# Mutating a nanobody against an actinomycete dehydrogenase

The target is an NADP-dependent 3-hydroxy acid dehydrogenase from Actinomycetes.

Target sequence: MTDGWVVVTGASSGIGQAVAKRFLDNGHRVALLARRAERFAGLANDFGTDRVRTLAVDVRDRSAVESAFDALDEIGVLVNNAGLSLGLGPLDEGDPDAWRTMLDTNVAGLLTCTHAVLPRMRKAEAGHVINIGSLAAEYAFYGGNVYAATKAFVHHLSANLRADIQGSGIRVTCVAPGMVRSEFALVRFGGDQDKADALYKGINPLTPGDVADAVLWAYGTPAHVNVNYVELMSVDQPFGLALSRGTQERNTQ

Starting nanobody, numbered sequentially along the chain: QVQLQESGGGLVQAGGSLRLSCAASERFSGNIVVGWFRQGPGKEREFAAAIYWISGITYYADSVKGRFTISRDNDKNTVYLQMNSLKPDDTAVYYCAAARSRADKSPDDPNNYDYWGQGTQVTVSS

The predicted pose of the binder on its target:
Amino acid sequence: MTDGWVVVTGASSGIGQAVAKRFLDNGHRVALLARRAERFAGLANDFGTDRVRTLAVDVRDRSAVESAFDALDEIGVLVNNAGLSLGLGPLDEGDPDAWRTMLDTNVAGLLTCTHAVLPRMRKAEAGHVINIGSLAAEYAFYGGNVYAATKAFVHHLSANLRADIQGSGIRVTCVAPGMVRSEFALVRFGGDQDKADALYKGINPLTPGDVADAVLWAYGTPAHVNVNYVELMSVDQPFGLALSRGTQERNTQ
Amino acid sequence: QVQLQESGGGLVQAGGSLRLSCAASERFSGNIVVGWFRQGPGKEREFAAAIYWISGITYYADSVKGRFTISRDNDKNTVYLQMNSLKPDDTAVYYCAAARSRADKSPDDPNNYDYWGQGTQVTVSS
């Protein structure tokens, strides 16, 4: 019994690698789409090159995405995980170039990948688009601004796409994690491990594996069951309860 | 191509128990459902139980609910059917079957399954 490829965007580290590993452990073939392939050697060694394909592609490059997807014989699952969170301050202090990068990656790149795969899934009368969202889409917080808006786009698109594909046998799921422990925290702070560790002080955040388990669970439900939305958080993270001035120290970090 | 092999059939007295196994020749690649079907003498093949491989969600025919339990072992790539409180009416050839889960295909319809084992005889004496 042969299934189509599982395409994972943003697969170089973190959630993307964890998702890829879960699908590989479940017997799938996985195509890893990322700008650089520096983190994929371990998966290819463990699972073989016939099951792990690396596609060195930036999701912002539409023609490259289309060419990469055309090289795959069947695509059964698309996991839209590529995304960026740039900037920590209020909108008026933000960098418009960083905003453009987030829009082009988190929004346009997701649309490009989704648009490239949907006709093939319609022809097969089967498929699953899984979008990695964020609590940022649903809960306002200081400094979230453009990043949060891009994730709100992803959440609504996921719900609305269900109407466009009704009756096709295609499923659409949005998986929205809260804080996830990530090596990208270290990159954000320029390699300063103490600042990266301080981001998680006082909480036990989700791991990339926790998110990947939710993805695989949503995929693994019977095909007539569409898991629309899965929100998950560390038990240590408060649920959208940013207190106003006078009861909670403002974010000074 | 996946090949399915049943084992564990045999003769058992009424009220007894039996455990069937269905081993797959290779790891499944997909969101699959594995079903047990049975065919008694002169009867059509009928649904007994099914399990979705990834989720572990199960379905049972009314005639076996509460007496049969379907389970799986991911490491051994194997599905089990524990049959308790067996009755003479449970006498049949039991078939394991597998299919990719599809939105328009019910797990209780044998026509929705792509791969079948050779069957194993279960005989329940009075």

All structures and binding outcomes here are computed predictions, not laboratory measurements.

## Trial 1

Problem: Are leucine in place of Gly30, arginine in place of Asn31, leucine in place of Ser55 and aspartate in place of Ser101 predicted to improve the starting binder?

Solution: Yes, an improvement, and this variant becomes the incumbent, the best design so far. In CDR1, Leu30 packs against target Asn26 and His28, which glycine only grazed, and its backbone hydrogen-bonds to Asp3. Arg31 retains hydrogen bonds to the target backbone at Tyr219 and Thr221, despite nearing the like-charged Arg171.

In CDR2, Leu55 covers target Trp217, Gly220 and Thr221, where serine made little contact. In CDR3, Asp101 keeps the backbone bond to target Ala223 and adds packing there and on Pro222. The added packing plausibly helps, but no single mutation can be credited.

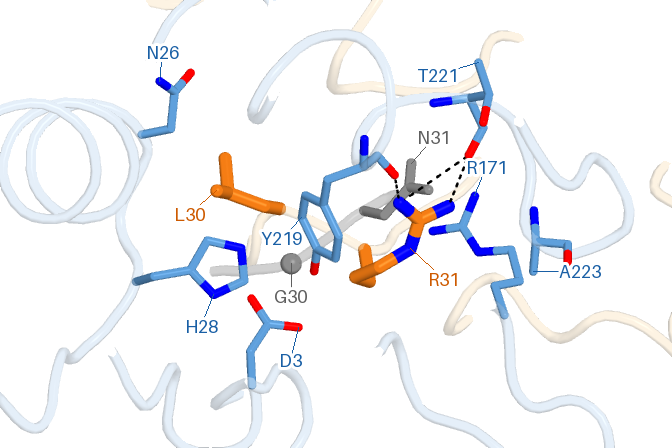
Arg31 and Leu30 near target Asp3, His28, Arg171 and Tyr219, with old side chains gray, new ones orange and target residues blue. Dashes in these pictures mark polar contacts in a single prediction; some don't hold up in repeat predictions, and the text doesn't count them.

## Trial 2

Problem: Could methionine in place of Ser29, phenylalanine in place of Leu30, leucine in place of Ile32 and methionine in place of Leu55 boost affinity?

Solution: No, predicted binding falls sharply, and no reliable complex emerges. In the incumbent, Ser29 hydrogen-bonds to target Asp3 and Ile32 touches Met1. Methionine cannot replace serine's hydroxyl, and phenylalanine may crowd target His28.

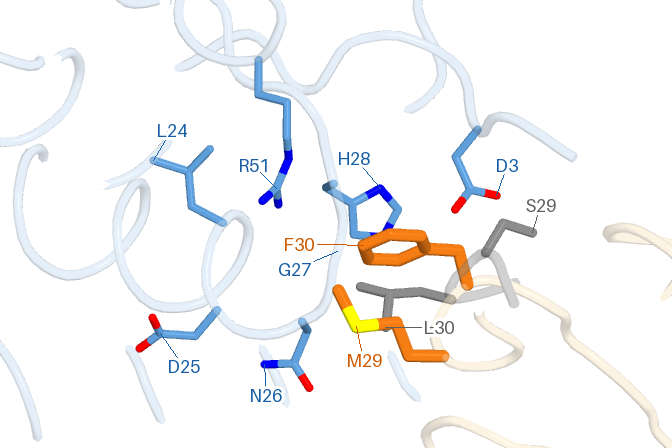
Phe30 and Met29, overlaid on the earlier pose, near target Asp3, Asn26 and His28.

## Trial 3

Problem: If asparagine in place of Arg31 and proline in place of Ala103 were the only differences from the incumbent, would binding remain the same?

Solution: No, it is predicted to drop greatly, with no dependable pose. Asn31 made hydrogen bonds in the starting design, so suspicion leans toward proline. It may distort CDR3 where alanine rests against target Ala223 and His224.

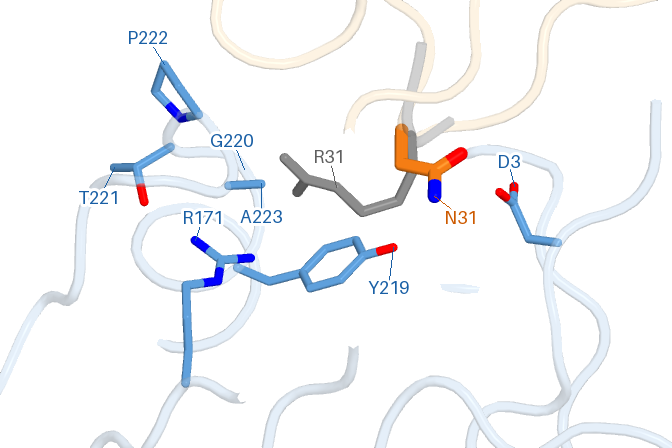
Asn31, overlaid on the earlier pose, near target Arg171, Tyr219 and Thr221.

## Trial 4

Problem: What is the likely effect of glycine in place of Leu30, asparagine in place of Arg31, serine in place of Leu55 and arginine in place of Ala103?

Solution: Likely a large loss in binding. Gly30 and Ser55 make hydrogen bonds to target His28 and Gly220, respectively, and Asn31 recovers its original contacts, but both leucines' packing disappears. Arg103 reaches target Gly167 and Gly169, evidently without compensating.

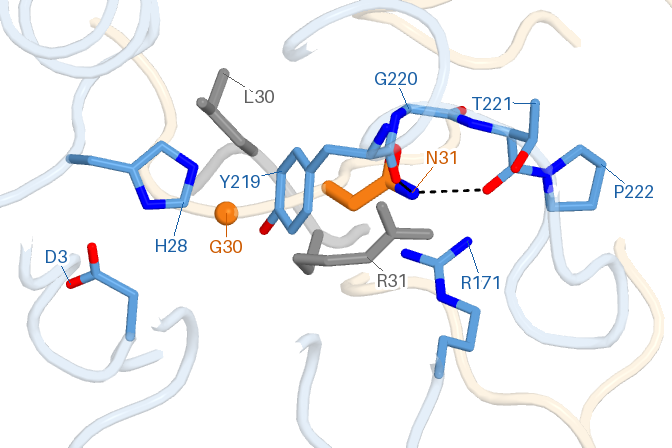
Asn31 and Gly30 near target His28, Tyr219 and Thr221.

## Trial 5

Problem: What outcome is expected from aspartate in place of Ser29, phenylalanine in place of Tyr52, asparagine in place of Ile57 and serine in place of Asp101?

Solution: Binding is likely much impaired, and the binder cannot be placed with confidence. Asp29 could repel target Asp3. The other mutations all alter side chains that pack against target Pro222.

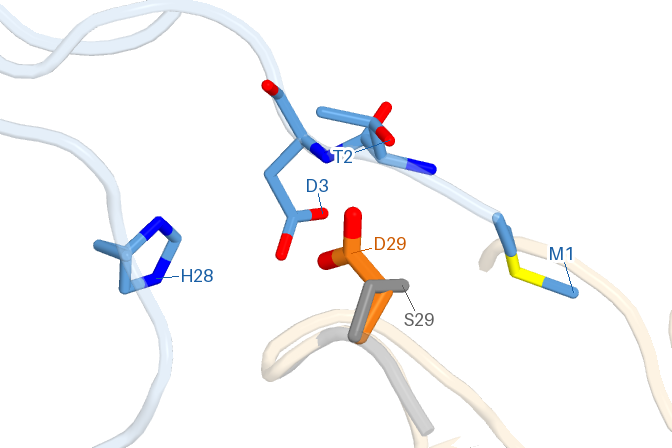
Asp29, overlaid on the earlier pose, near target Met1, Thr2 and Asp3.

## Trial 6

Problem: Are leucine in place of Ser29, aspartate in place of Tyr52, lysine in place of Arg100 and phenylalanine in place of Asp101 predicted to improve on the incumbent?

Solution: No, a large step backward, without a trustworthy pose. Leu29 and Phe101 lack the polar groups that bonded to target Asp3 and Ala223, while Asp52 brings charge to the nonpolar Pro222. Lysine preserves the charge with which Arg100 pairs with target Glu74.

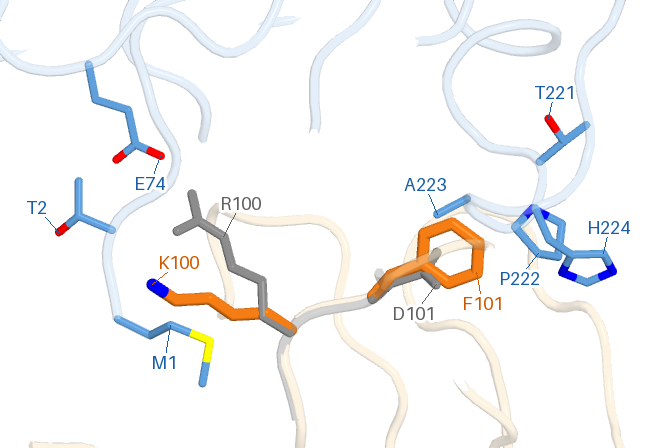
Phe101 and Lys100, overlaid on the earlier pose, near target Glu74, Pro222 and Ala223.

## Trial 7

Problem: Could tryptophan in place of Leu55 and tryptophan in place of Tyr59 strengthen binding?

Solution: No, they likely weaken it greatly, leaving the pose uncertain. Binder Tyr59 only brushes target His224, whereas Leu55 lies against the helix at Trp217 and Gly220. A double ring may be too bulky there.

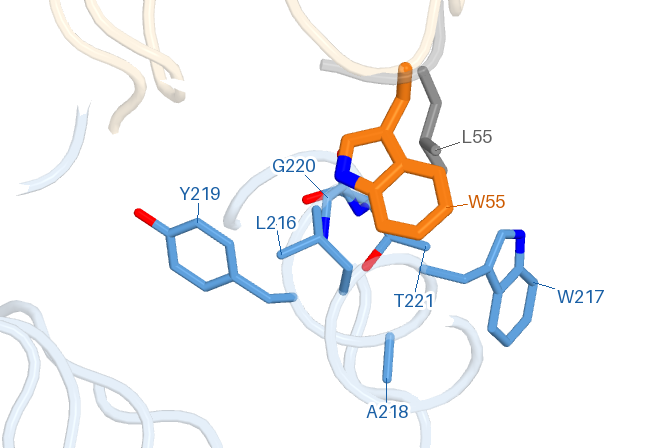
Trp55, overlaid on the earlier pose, near target Trp217, Gly220 and Thr221.

## Trial 8

Problem: With glutamate in place of Asp114 as the only change, would binding stay the same?

Solution: No, it is predicted to rise greatly, making this the new incumbent. Neither side chain at this CDR3 position steadily touches the target. Elsewhere, binder Leu30 trades packing on target Asn26 for Asp3, and binder Arg100 loses its salt bridge to Glu74. These contacts do not explain the gain.

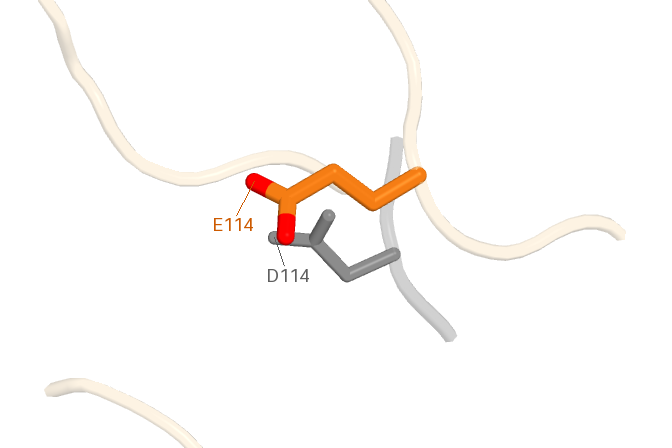
Glu114, with no target residue close enough to draw.

## Trial 9

Problem: What is the likely effect of methionine in place of Tyr52 and histidine in place of Arg102?

Solution: Likely a severe loss in binding, with no credible pose. Methionine removes the aromatic ring resting on target Pro222, and histidine may be too short to reach the backbone of target Ala124 as arginine does.

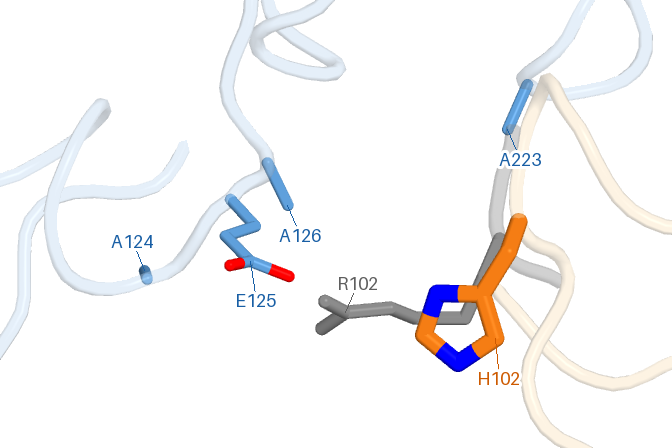
His102, overlaid on the earlier pose, near target Ala124, Glu125 and Ala126.

## Trial 10

Problem: How are lysine in place of Ser29 and isoleucine in place of Ala103 expected to fare?

Solution: Binding is likely far poorer. Despite its opposite charge, Lys29 hardly touches target Asp3, and both Ser29's bond and Leu30's backbone bond to that residue vanish. Ile103 packs against target Gly169 and His224 instead of Ala223.

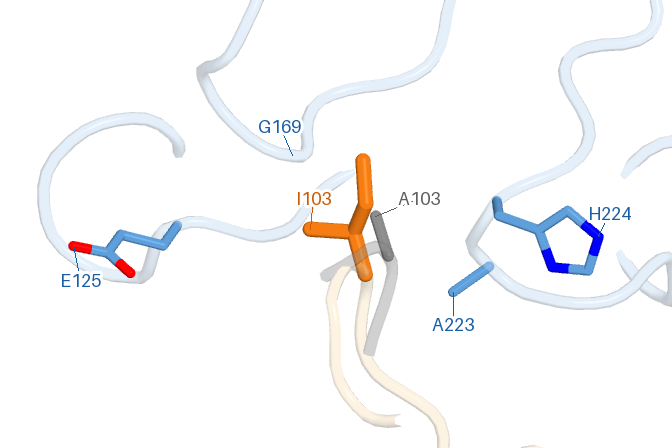
Ile103 near target Gly169, Ala223 and His224.

## Trial 11

Problem: Are tryptophan in place of Ser29 and proline in place of Ile57 predicted to beat the incumbent?

Solution: No, a step backward. Pro57 still touches target Pro222, but Trp29 finds no stable contact. Losing serine's bond to target Asp3 is a plausible cause.

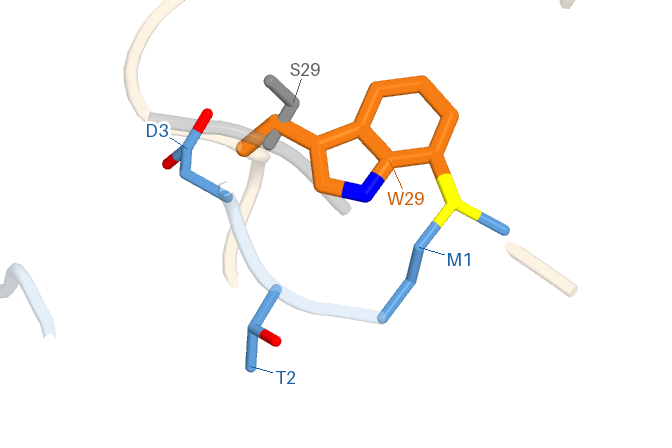
Trp29 near target Met1, Thr2 and Asp3.

## Trial 12

Problem: Could arginine in place of Phe28, valine in place of Leu30, glycine in place of Leu55 and lysine in place of Ala103 boost affinity?

Solution: No, they likely reduce it. Arg28, like phenylalanine, only skims target Met1, and Val30 preserves most of leucine's contacts. Likelier causes are Gly55, which abandons target Trp217, and Lys103, which moves from target Ala223 to Gly169 and His224.

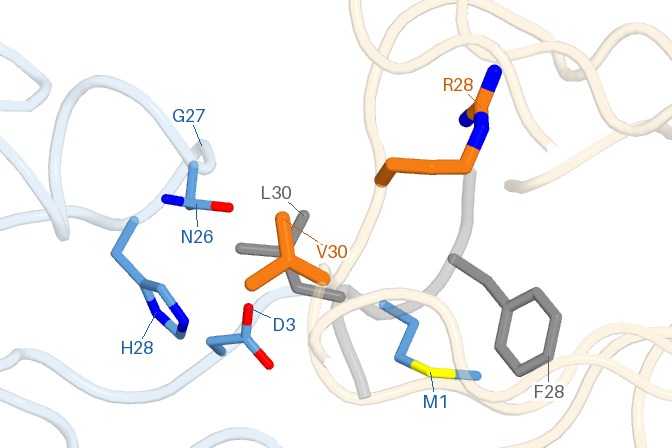
Val30 and Arg28 near target Met1, Asp3, Gly27 and His28.

## Trial 13

Problem: Would binding hold steady with arginine in place of Ser29, histidine in place of Leu30, histidine in place of Tyr52 and threonine in place of Leu55?

Solution: No, it is predicted to fall steeply, with no reliable pose. Arginine may not fit serine's spot beside target Asp3, and the other mutations bring more polar groups to packing sites at target His28, Pro222 and Trp217.

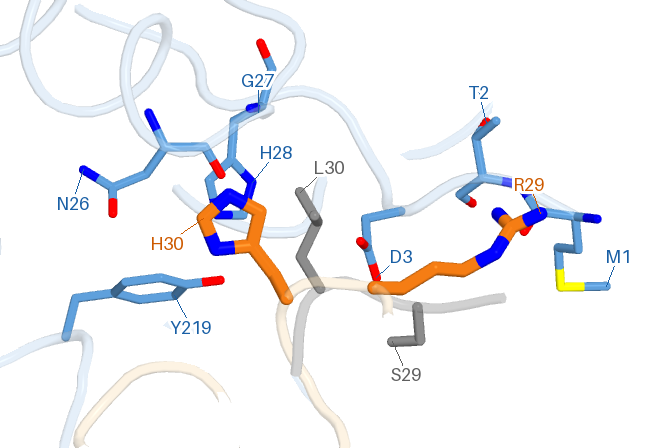
His30 and Arg29, overlaid on the earlier pose, near target Asp3, Gly27 and His28.

## Trial 14

Problem: What is the likely effect of methionine in place of Leu30, lysine in place of Tyr52, phenylalanine in place of Leu55 and threonine in place of Asp101?

Solution: Likely a large loss in binding, and the complex is uncertain. Methionine and phenylalanine stay hydrophobic but change shape. Lysine and threonine replace side chains that pack on target Pro222, possibly loosening that contact.

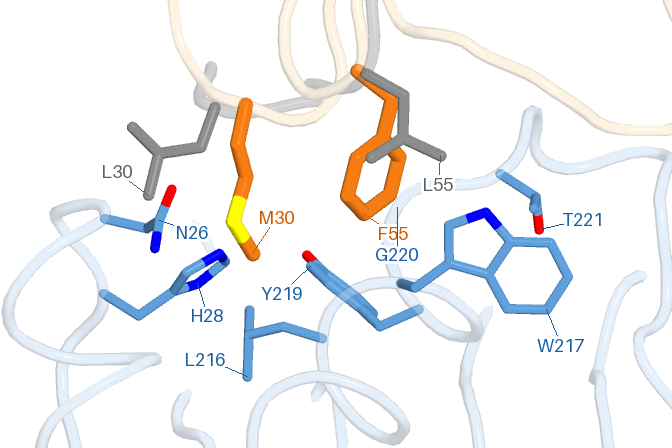
Met30 and Phe55, overlaid on the earlier pose, near target His28, Trp217 and Gly220.

## Trial 15

Problem: What outcome is expected from tryptophan in place of Ile57 and asparagine in place of Asp104?

Solution: Binding is likely improved, and both mutations enter the incumbent. Trp57's broad ring extends isoleucine's packing from target Pro222 onto Thr221, and binder Arg102 gains contact with target Ala126. Position 104 has no steady contact before or after, though removing its charge could still contribute.

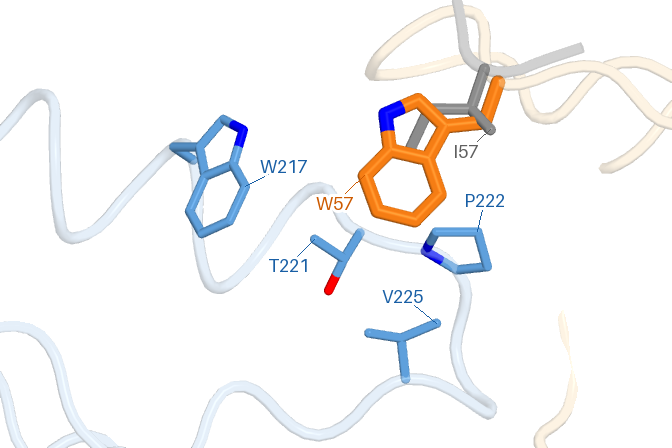
Trp57 near target Thr221 and Pro222.

## Trial 16

Problem: Is serine in place of Leu55 predicted to improve on the incumbent?

Solution: No, a step backward. Serine loses target Trp217 and only grazes Gly220, Thr221 and Pro222. This lone mutation suggests that leucine's hydrophobic packing matters.

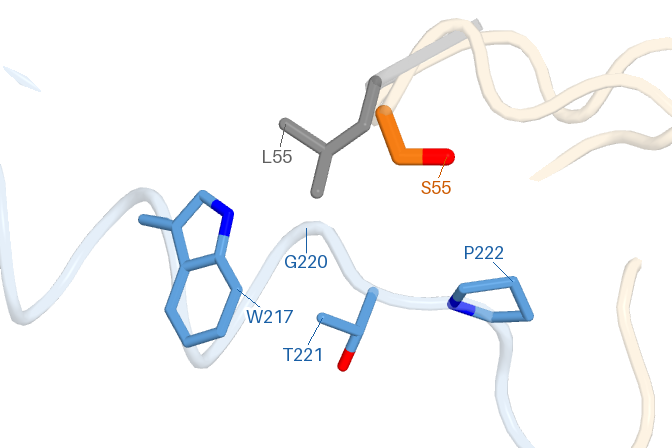
Ser55 near target Trp217, Gly220 and Thr221.

## Trial 17

Problem: Could tyrosine in place of Phe28, phenylalanine in place of Leu55, leucine in place of Asp101 and isoleucine in place of Arg102 strengthen binding?

Solution: No, predicted binding is far weaker, without a dependable pose. Tyr28 and Phe55 alter groups that pack on target Met1 and Trp217. Leu101 and Ile102 cannot make side-chain hydrogen bonds to the target backbone at Ala223 and Ala124.

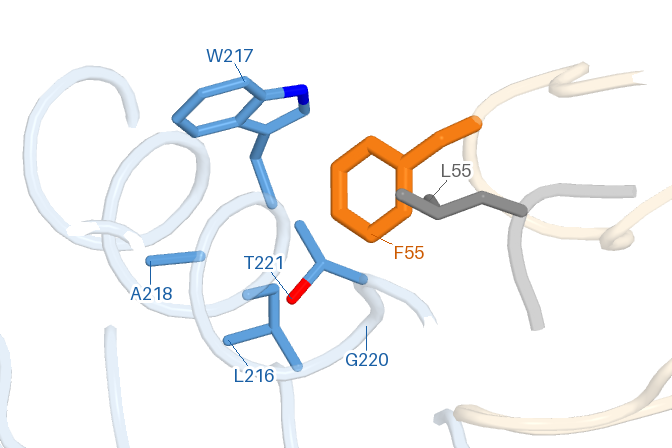
Phe55 near target Trp217, Gly220 and Thr221.

## What the predictions favor

The best design comes from trial 15 and carries Leu30, Arg31, Leu55, Trp57, Asp101, Asn104 and Glu114. Its modelled interface is confident, and it is predicted to bind far better than the starting nanobody.

Final sequence: QVQLQESGGGLVQAGGSLRLSCAASERFSLRIVVGWFRQGPGKEREFAAAIYWILGWTYYADSVKGRFTISRDNDKNTVYLQMNSLKPDDTAVYYCAAARDRANKSPDDPNNYEYWGQGTQVTVSS

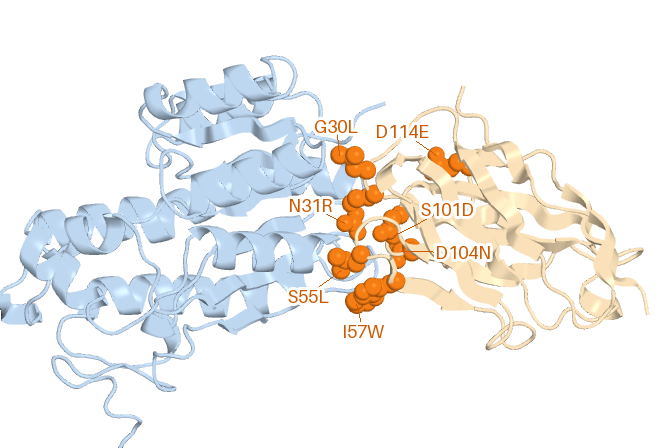
The final complex, with the target pale blue, the binder pale orange and side chains that differ from the start as orange spheres.

The predictions favor hydrophobic cover over the target's helix and loop from Trp217 to Pro222. Binder Leu55 has the most direct support, joined by Ile54 and the aromatic Tyr52 and Trp57. Near the target's N terminus, they favor a small hydroxyl at binder position 29 for Asp3 and leucine at 30 against Gly27 and His28.

The target's backbone takes hydrogen bonds from binder Arg31, Asp101 and Arg102, so polar side chains appear to suit those positions. Small Ala103 sits against target Ala223. Binder Glu114 is favored for reasons the contacts leave open.

The predictions discourage shrinking Leu55 or making it aromatic, replacing Ser29 or Tyr52, making positions 101 and 102 hydrophobic, and enlarging Ala103. Except for serine at 55, these warnings come from combined mutations and remain tentative.